Client: The target is a DUF3887 domain-containing protein from the bacterium Aquimarina, possibly just one domain of it. Target sequence: MKHTLILLFSTVLSMTITAQEADAYKKVTTSFTEHFNQQDAAAIFELYTPETQNDITKEGVAAFVKGCYSQFGKLTQTEFQNTSGKVHTYTATFEKASLSMELLLDDQDKIISIQFDQL
The binder is a nanobody of 125 residues, numbered sequentially rather than by an antibody scheme. Starting sequence: EVQLVESGGGLVQPGGSLRLSCAASGVIFFYSEMGWFRQAPGKGREFVATHPPIISSGRTNYADSVKGRFTISRDNAGNSVYLQMNSLRAEDTAVYYCLFRKINRVRPEGNYDYWGQGTQVTVSS

Modelled complex:
């Protein structure tokens, strides 16, 4: 079945016909992970769309990153689970917990929204 | 699931102060609004104060009847919200309810409001 090949190519573009992680989303989750673990809130702020940047603050992103890092530790893995429309859902594994992570990008690969929740 | 525990209610004389606390157990999620509502005997539940999500550029908001007397605050982790109530009046007598409003900006069907059990505040001579 063509569907099982998705699991074999986590880093390689695939021609499978099932839900797949878009390359842009993989790049953004990788960048987010690096910046989060460096506690580089300014770099995380820059990943958002200009529209979202009007609704949040650099100070708020810093507080979010600090709070999340303090409670859960480093983000060690983001594992793609599925899509619904353009929304990608991941399991985000931190040192002290695993959370659901939902990501939505715009056409310029900027974050419209990133949302963590209990699994 | 989020569960909320309010504390700090009690009996106080007019002009006195109380500090209410509310802790959300088992959940660390910073894209949430937290706040306080109250219900006096024979009346509907009314808005008191809200604190925006930690990440948000929003501001605290207050009912006109409490502005300048009440202050809402939230801890750095975002799991607890507080209401400092000063210059209390008889009309502040009510059951005070904590609100935790989970906001899912990706999927609106994930929005959900959690309410505490309430804590009684009685302002009487």
């Amino acid at each position: 079945m063509k569907h099982t090949l998705i699991l074999l190519f986590s880093t390689v573009l695939s021609m499978t016909i099932t839900a797949q992680e878009a390359d842009a989303y993989k790049k953004v989750t990788t960048s987010f992970t690096e910046h989060f673990n460096q506690q580089d809130a300014a770099a995380i702020f820059e990943l958002y769309t200009p529209e979202t940047q009007n609704d949040i603050t650099k100070e708020g992103v810093a507080a979010f990153v600090k709070g999340c890092y303090s409670q859960f530790g480093k983000l060690t893995q983001t594992e793609f689970q599925n899509t619904s429309g353009k929304v990608h859902t991941y399991t985000a594994t931190f040192e002290k917990a695993s959370l659901s992570m939902e990501l939505l990008l715009d056409d310029q690969d900027k974050i419209i929204s990133i949302q963590f929740d209990q699994l | 699931e989020v569960q909320l525990v309010e504390s700090g209610g009690g009996l106080v004389q007019p002009g006195g102060s109380l500090r209410l606390s509310c802790a959300a157990s088992g959940v660390i999620f910073f894209y949430s609004e937290m706040g306080w509502f109250r219900q006096a005997p024979g009346k509907g539940r009314e808005f008191v104060a809200t604190h925006p999500p930690i990440i948000s550029s929003g501001r605290t908001n207050y009912a006109d009847s409490v502005k300048g007397r009440f202050t809402i605050s939230r801890d750095n982790a975002g799991n607890s919200v507080y209401l400092q109530m000063n210059s209390l009046r008889a009309e502040d007598t009510a059951v005070y309810y904590c609100l935790f409003r989970k906001i899912n900006r990706v999927r609106p069907e994930g929005n959900y409001d959690y309410w505490g059990q309430g804590t009684q505040v009685t302002v009487s001579s």
What does the binding site look like?

Consultant: It is a helix face beside a strand sheet. Greasy target residues, such as F64 and V61 on the helices and L103, I114 and F116 on the strands, lie among acidic ones: D55, E102 and D117. In the starting design, CDR1 lays V27, I28, F29 and F30 along the helix and the sheet's end. CDR2 sets I55 and S57 against the target's 54–61 stretch. CDR3 brings K102, R105 and R107 to D117, D55 and E102, with V106 between strands. All of this, structures and binding outcomes alike, is computed, and only experiments could confirm it.

Client: First round: Y31→S in CDR1 with R105→H in CDR3. Hypothetically, would the pair make predicted binding worse or better?

Consultant: Worse, by prediction, so the working design stays as it is. R105 forms a salt bridge with target D55; H105 only grazes S113 and Q115. Residue 31 merely brushes Q115 either way, and I28 loses its contact with Q71. The missing charge pair is a likely reason, though the two replacements are not separated.

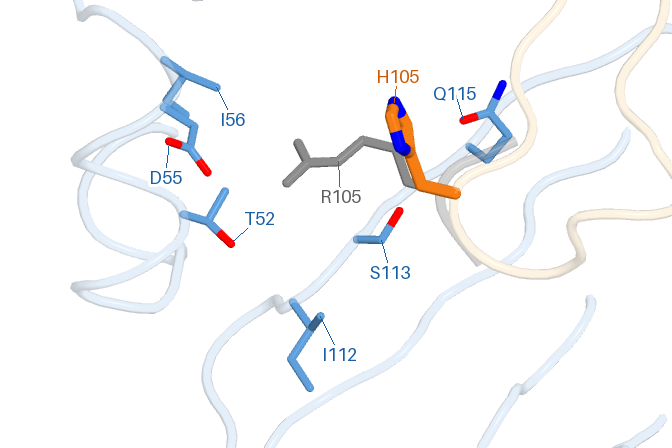
Close-up of R105→H near target residues D55, S113 and Q115, with the old side chain gray, the new one orange and the target's residues blue. These views use one predicted model apiece and draw its polar contacts as dashes; the discussion ignores those that don't recur across predictions.

Client: Next, F29→W in CDR1 and I55→K in CDR2. Sort the pair: stronger predicted binder, weaker, or no change?

Consultant: Weaker binder, as modelled; neither is kept. W29 still sits against target F116 but leaves D117. K55 gains a hydrogen bond to Y48 and touches F64, keeps I56, V61 and the backbone bond to T57, and gives up G60. Lysine's charge probably suits this greasy patch less well than isoleucine, but W29 may share the blame.

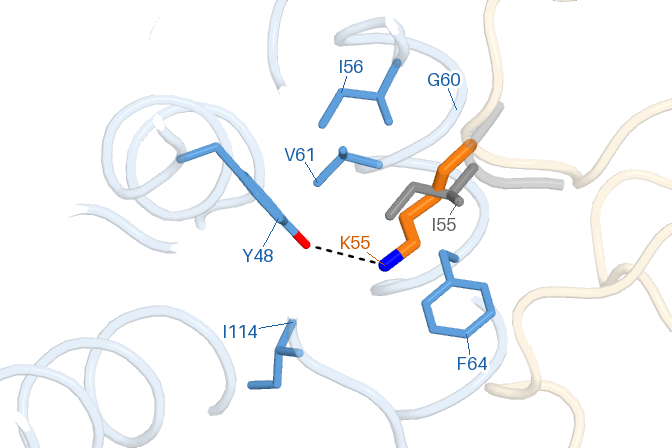
Close-up of I55→K beside target residues Y48, I56, G60, V61 and F64.

Client: Then three together: I28→P in CDR1, I103→L and N104→S in CDR3. Is predicted binding better after them, or not?

Consultant: Not; it is predicted to be worse, and the working design stands. P28 trades target Q71 for L99 and F116 while holding F72. L103 loses the backbone hydrogen bond that I103 makes to Q115, and S104 loses N104's bond to E102. New contacts from V2 and K102 don't make up for this. The lost hydrogen bonds may matter most, but no single replacement can be blamed.

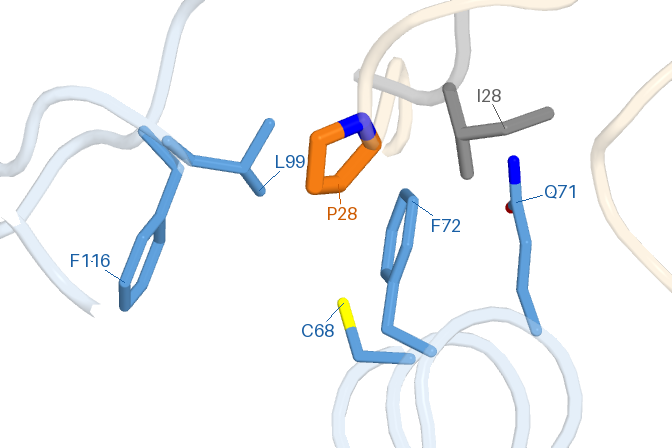
Close-up of I28→P near target residues Q71, F72, L99 and F116.

Client: Keep I28→P, but now with F30→H in CDR1 and N104→R in CDR3. Hypothetically, worse or better?

Consultant: Far worse, by prediction, so all three are dropped. The modelling gives no trustworthy placement for this variant, so there are no new contacts to read. Before the change, I28 lies on target Q71 and F72, F30 on F64 and C68, and N104 bonds to E102. A polar histidine in F30's greasy setting is one plausible problem, but the contacts cannot settle it.

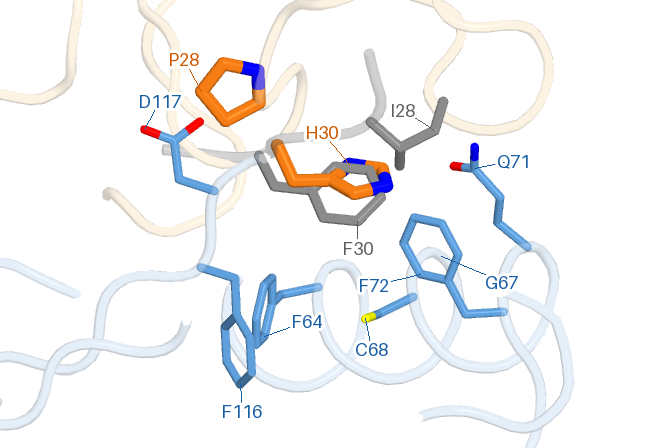
Close-up of F30→H and I28→P, laid onto the earlier design's pose, near target residues F64, C68, Q71 and F72.

Client: What about F30→I in CDR1 with I54→T in CDR2? Stronger, weaker, or no change?

Consultant: Weaker binder, in the predictions, and the working design is unchanged. I30 stays on target F64 but swaps C68 for F116. T54 grazes G60, A63 and F64 just as I54 does. Contacts this similar hardly explain the drop. Threonine's added polarity beside A63 and F64 is a possible cause.

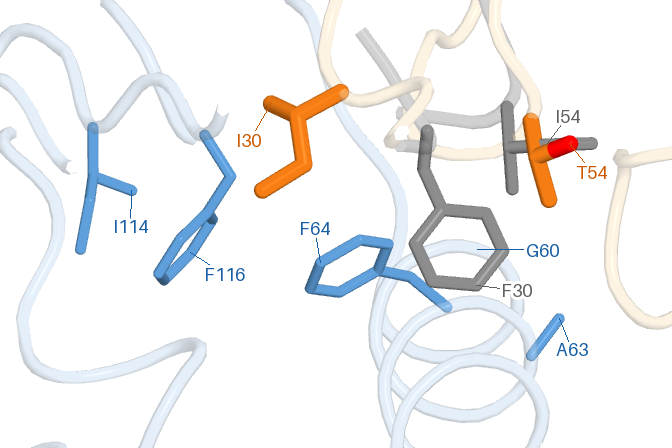
Close-up of F30→I and I54→T near target residues G60, A63, F64 and F116, with the old binder laid onto the new pose.

Client: Now S57→Y in CDR2 and I103→Y in CDR3. Is predicted binding better, or not?

Consultant: Not better; it comes out worse, and neither is adopted. The S57 side chain hydrogen-bonds to the backbone of target N54 and D55. Y57 loses those bonds and instead spreads over N54, D55, I56 and T57, keeping only the backbone-to-backbone link with D55. Y103 retains the backbone bond to Q115. It seems likely that tyrosine's bulk does not repay the lost serine bonds.

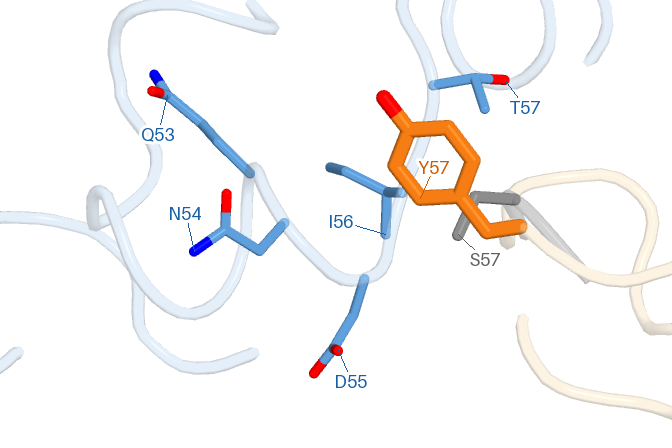
Close-up of S57→Y beside target residues N54, D55, I56 and T57.

Client: G26→L at the start of CDR1, with I103→T in CDR3. Would these make predicted binding worse or better?

Consultant: Neither; the prediction is about the same, so the working design is not replaced. G26 brushes target Q118, while L26 brushes Q71. T103 keeps the hydrogen bond to Q115, which comes from the binder's backbone and so need not depend on the side chain. S57 loses one bond, to the backbone of N54, without a visible penalty overall.

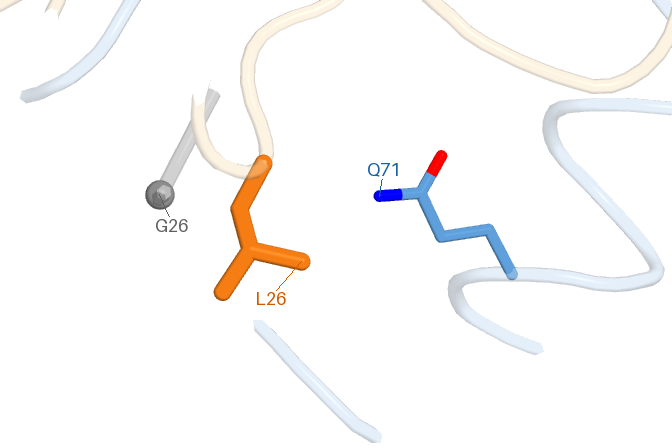
Close-up of G26→L near target residue Q71.

Client: Two CDR1 neighbors next: F29→Y and F30→L. Which bin?

Consultant: No change, or close to it, as predicted, so they are not carried forward. Y29 gives up target F116 but adds a hydrogen bond to D117. L30 holds F64 and exchanges C68 for I114. Leucine is still greasy, which may be why position 30 tolerates it here.

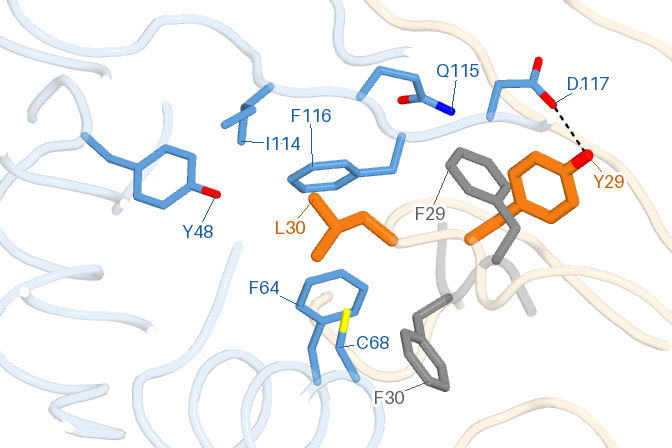
Close-up of F30→L and F29→Y near target residues F64, C68, I114, F116 and D117.

Client: And I28→V with F29→V, also in CDR1? Is predicted binding better after that?

Consultant: Not better; essentially unchanged in the modelling, and the working design stays. V28 only skims target F116, where I28 had rested on Q71 and F72. V29 has no lasting contact, where F29 had lain on F116 and D117. Losing so much contact at so little predicted cost suggests that neither original side chain contributes much.

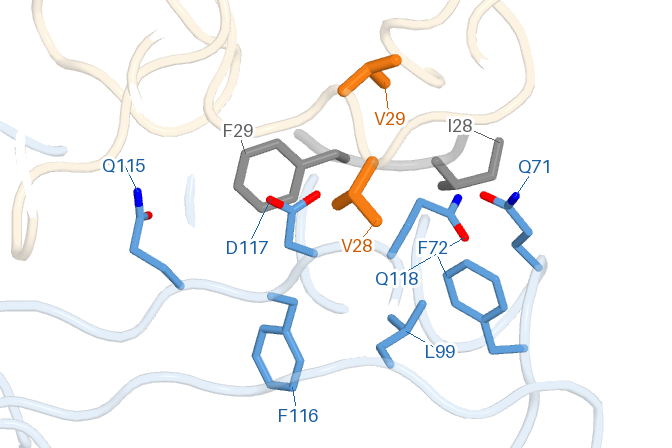
Close-up of I28→V and F29→V near target residues Q71, F72, F116 and D117.

Client: Turning to CDR3: V106→F and R107→H. Hypothetically, worse or better?

Consultant: Better, by prediction, and both join the working design. V106 touches target V87, E102 and S113; F106 adds L103, L104, I114 and Q115. H107 replaces R107's salt bridge to E102 with a hydrogen bond. Nearby, N104 switches its bond from E102 to D117, R105 gains a backbone bond to Q115, and I28 leaves Q71. The larger aromatic ring, covering more greasy surface, is the likeliest source of the gain, though the pair was tried together.

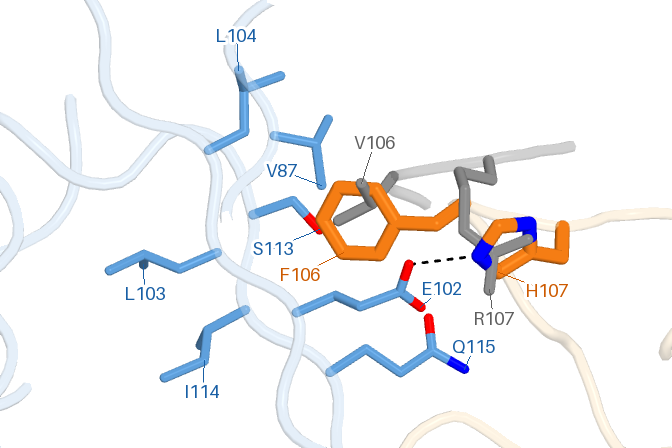
Close-up of V106→F and R107→H among target residues V87, E102, L103, L104, S113, I114 and Q115.

Client: With F106 and H107 in place, try S56→D in CDR2 and N104→F in CDR3. Stronger, weaker, or no change?

Consultant: Weaker binder, as computed, so both are left out. F104 lies against target D117 but cannot keep N104's hydrogen bond to it. F106 also loses L103 and I114, and H107 no longer rests on E102. D56 still only skims D55 and I56, where its negative charge near D55 may be unwelcome. Which replacement does the harm is unresolved.

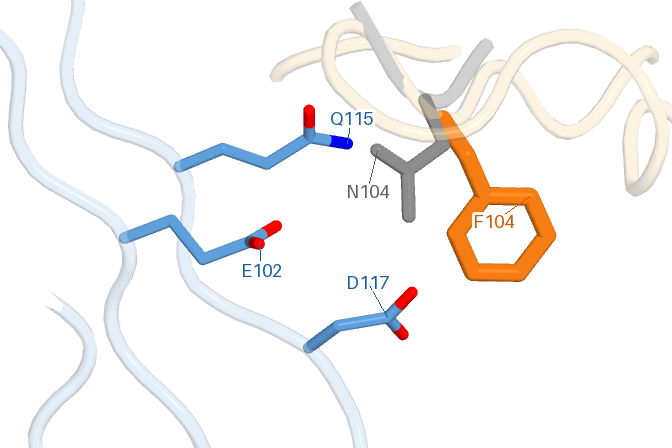
Close-up of N104→F near target residues E102, Q115 and D117.

Client: S57→Y again, this time with F29→H in CDR1. Is predicted binding better, or not?

Consultant: Not; it is predicted to be worse, and the working design holds. Y57 again loses the side-chain bonds to the backbone of target N54 and D55, keeping the backbone link to D55 and resting on D55 and T57. Residue 29 has no steady contact before or after. N104 also loses its bond to D117. The missing serine bonds are again a reasonable suspect, though not an isolated one.

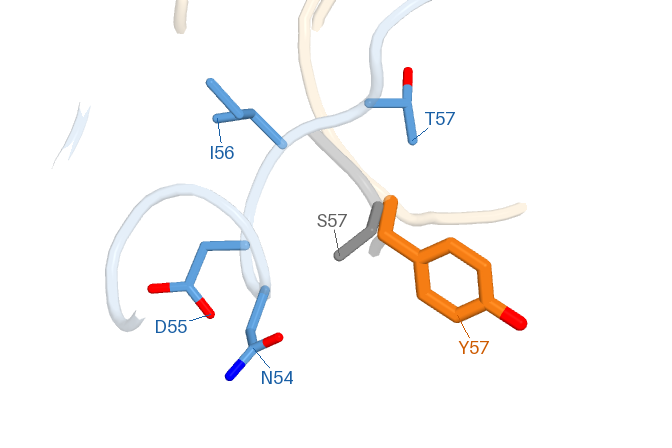
Close-up of S57→Y beside target residues N54, D55, I56 and T57.

Client: Three more: I54→V and I55→M in CDR2, with G110→E in CDR3. Would they make predicted binding worse or better?

Consultant: Better, in the predictions, and all three are carried forward. V54 settles on target A63 and F64, which I54 hardly engaged. M55 keeps I56, G60, V61 and the backbone bond to T57, and adds F64. E110 puts a negative charge near D117, so it is an unlikely source of the gain. Elsewhere, Y31 now bonds to the backbone of F116, N76 gains a backbone bond to Q71, and I28 reaches D117. Closer greasy contact from CDR2 probably helps.

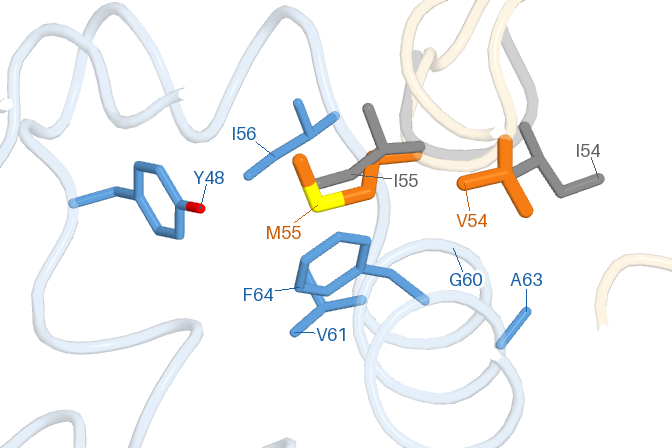
Close-up of I55→M and I54→V near target residues I56, G60, V61, A63 and F64.

Client: On that design, Y31→F in CDR1 and F106→L in CDR3. Which bin?

Consultant: Weaker binder, and by a large predicted margin; both are rejected. F31 keeps Y31's contacts with target F64, Q115 and F116 but, lacking the hydroxyl, loses the bond to F116's backbone. L106 gives up L103, I114 and Q115. Bonds from N76, N104 and R105 go too, while I28 gains only F72. Losing a hydroxyl and an aromatic ring together plausibly explains much of this, but not how the blame divides.

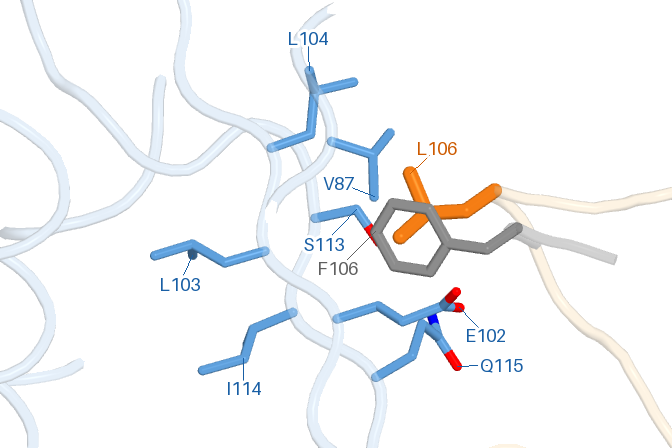
Close-up of F106→L among target residues V87, E102, L103, L104, S113, I114 and Q115.

Client: Then I28→G with Y31→W, both in CDR1. Is predicted binding better after them, or not?

Consultant: Better, yes, as modelled, and both enter the working design. G28 abandons I28's contacts with target L99, F116, D117 and Q118, but neighboring V27 takes up F72, L99 and F116. W31 stays on F64, Q115 and F116, and its side chain now bonds to the backbone of I114 instead of F116. Tryptophan offers a large aromatic surface and can still hydrogen-bond, which may account for the gain.

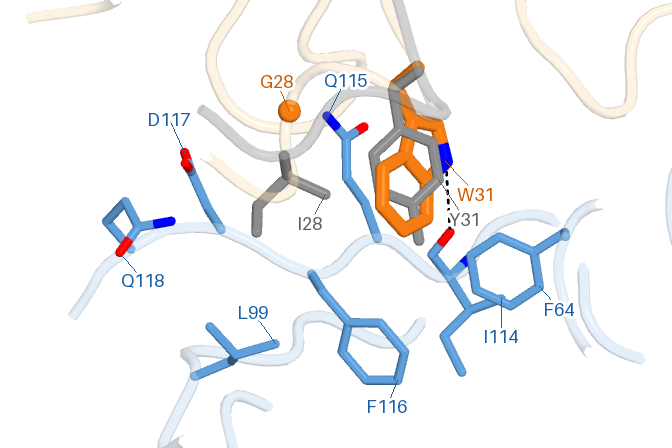
Close-up of Y31→W and I28→G near target residues F64, L99, I114, Q115, F116 and D117.

Client: So where does the working design end up?

Consultant: This is the best design overall, predicted to be far better than the start. It carries I28→G, Y31→W, I54→V, I55→M, V106→F, R107→H and G110→E. Final sequence: EVQLVESGGGLVQPGGSLRLSCAASGVGFFWSEMGWFRQAPGKGREFVATHPPVMSSGRTNYADSVKGRFTISRDNAGNSVYLQMNSLRAEDTAVYYCLFRKINRFHPEENYDYWGQGTQVTVSS

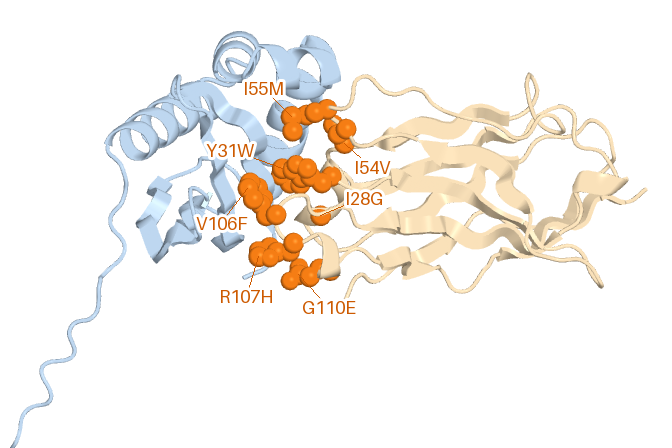
The whole final complex, with the target pale blue, the binder pale orange and the side chains that differ from the start shown as orange spheres.

Client: What does this target want from a binder, then?

Consultant: The predictions favor a large aromatic at 106, spread over target V87, L103, L104 and I114; the retreat to leucine came with a large loss. They favor an aromatic that can also hydrogen-bond at 31: tryptophan does best, while serine and phenylalanine both appear in losing pairs. Position 30 wants a greasy side chain against F64. Phenylalanine stays, leucine looks tolerable, and histidine is a poor bet.

In CDR2, they favor flexible or compact greasy side chains, methionine at 55 and valine at 54, over lysine and threonine. Serine at 57 is worth keeping for its bonds to the backbone of N54 and D55, since tyrosine sits in two losing pairs. In CDR3, asparagine at 104 looks best kept: serine, arginine and phenylalanine all come with losses. Histidine at 107 keeps a hydrogen bond to E102.

Positions 28 and 29 seem to need little contact of their own, though proline at 28 appears only in losing sets. Avoid polar or charged groups against the greasy helix face, and be wary of negative charge near D55 and D117. E110 is tolerated in a winning set, not shown to help. Most replacements were tried in company, so these are leanings, not isolated effects.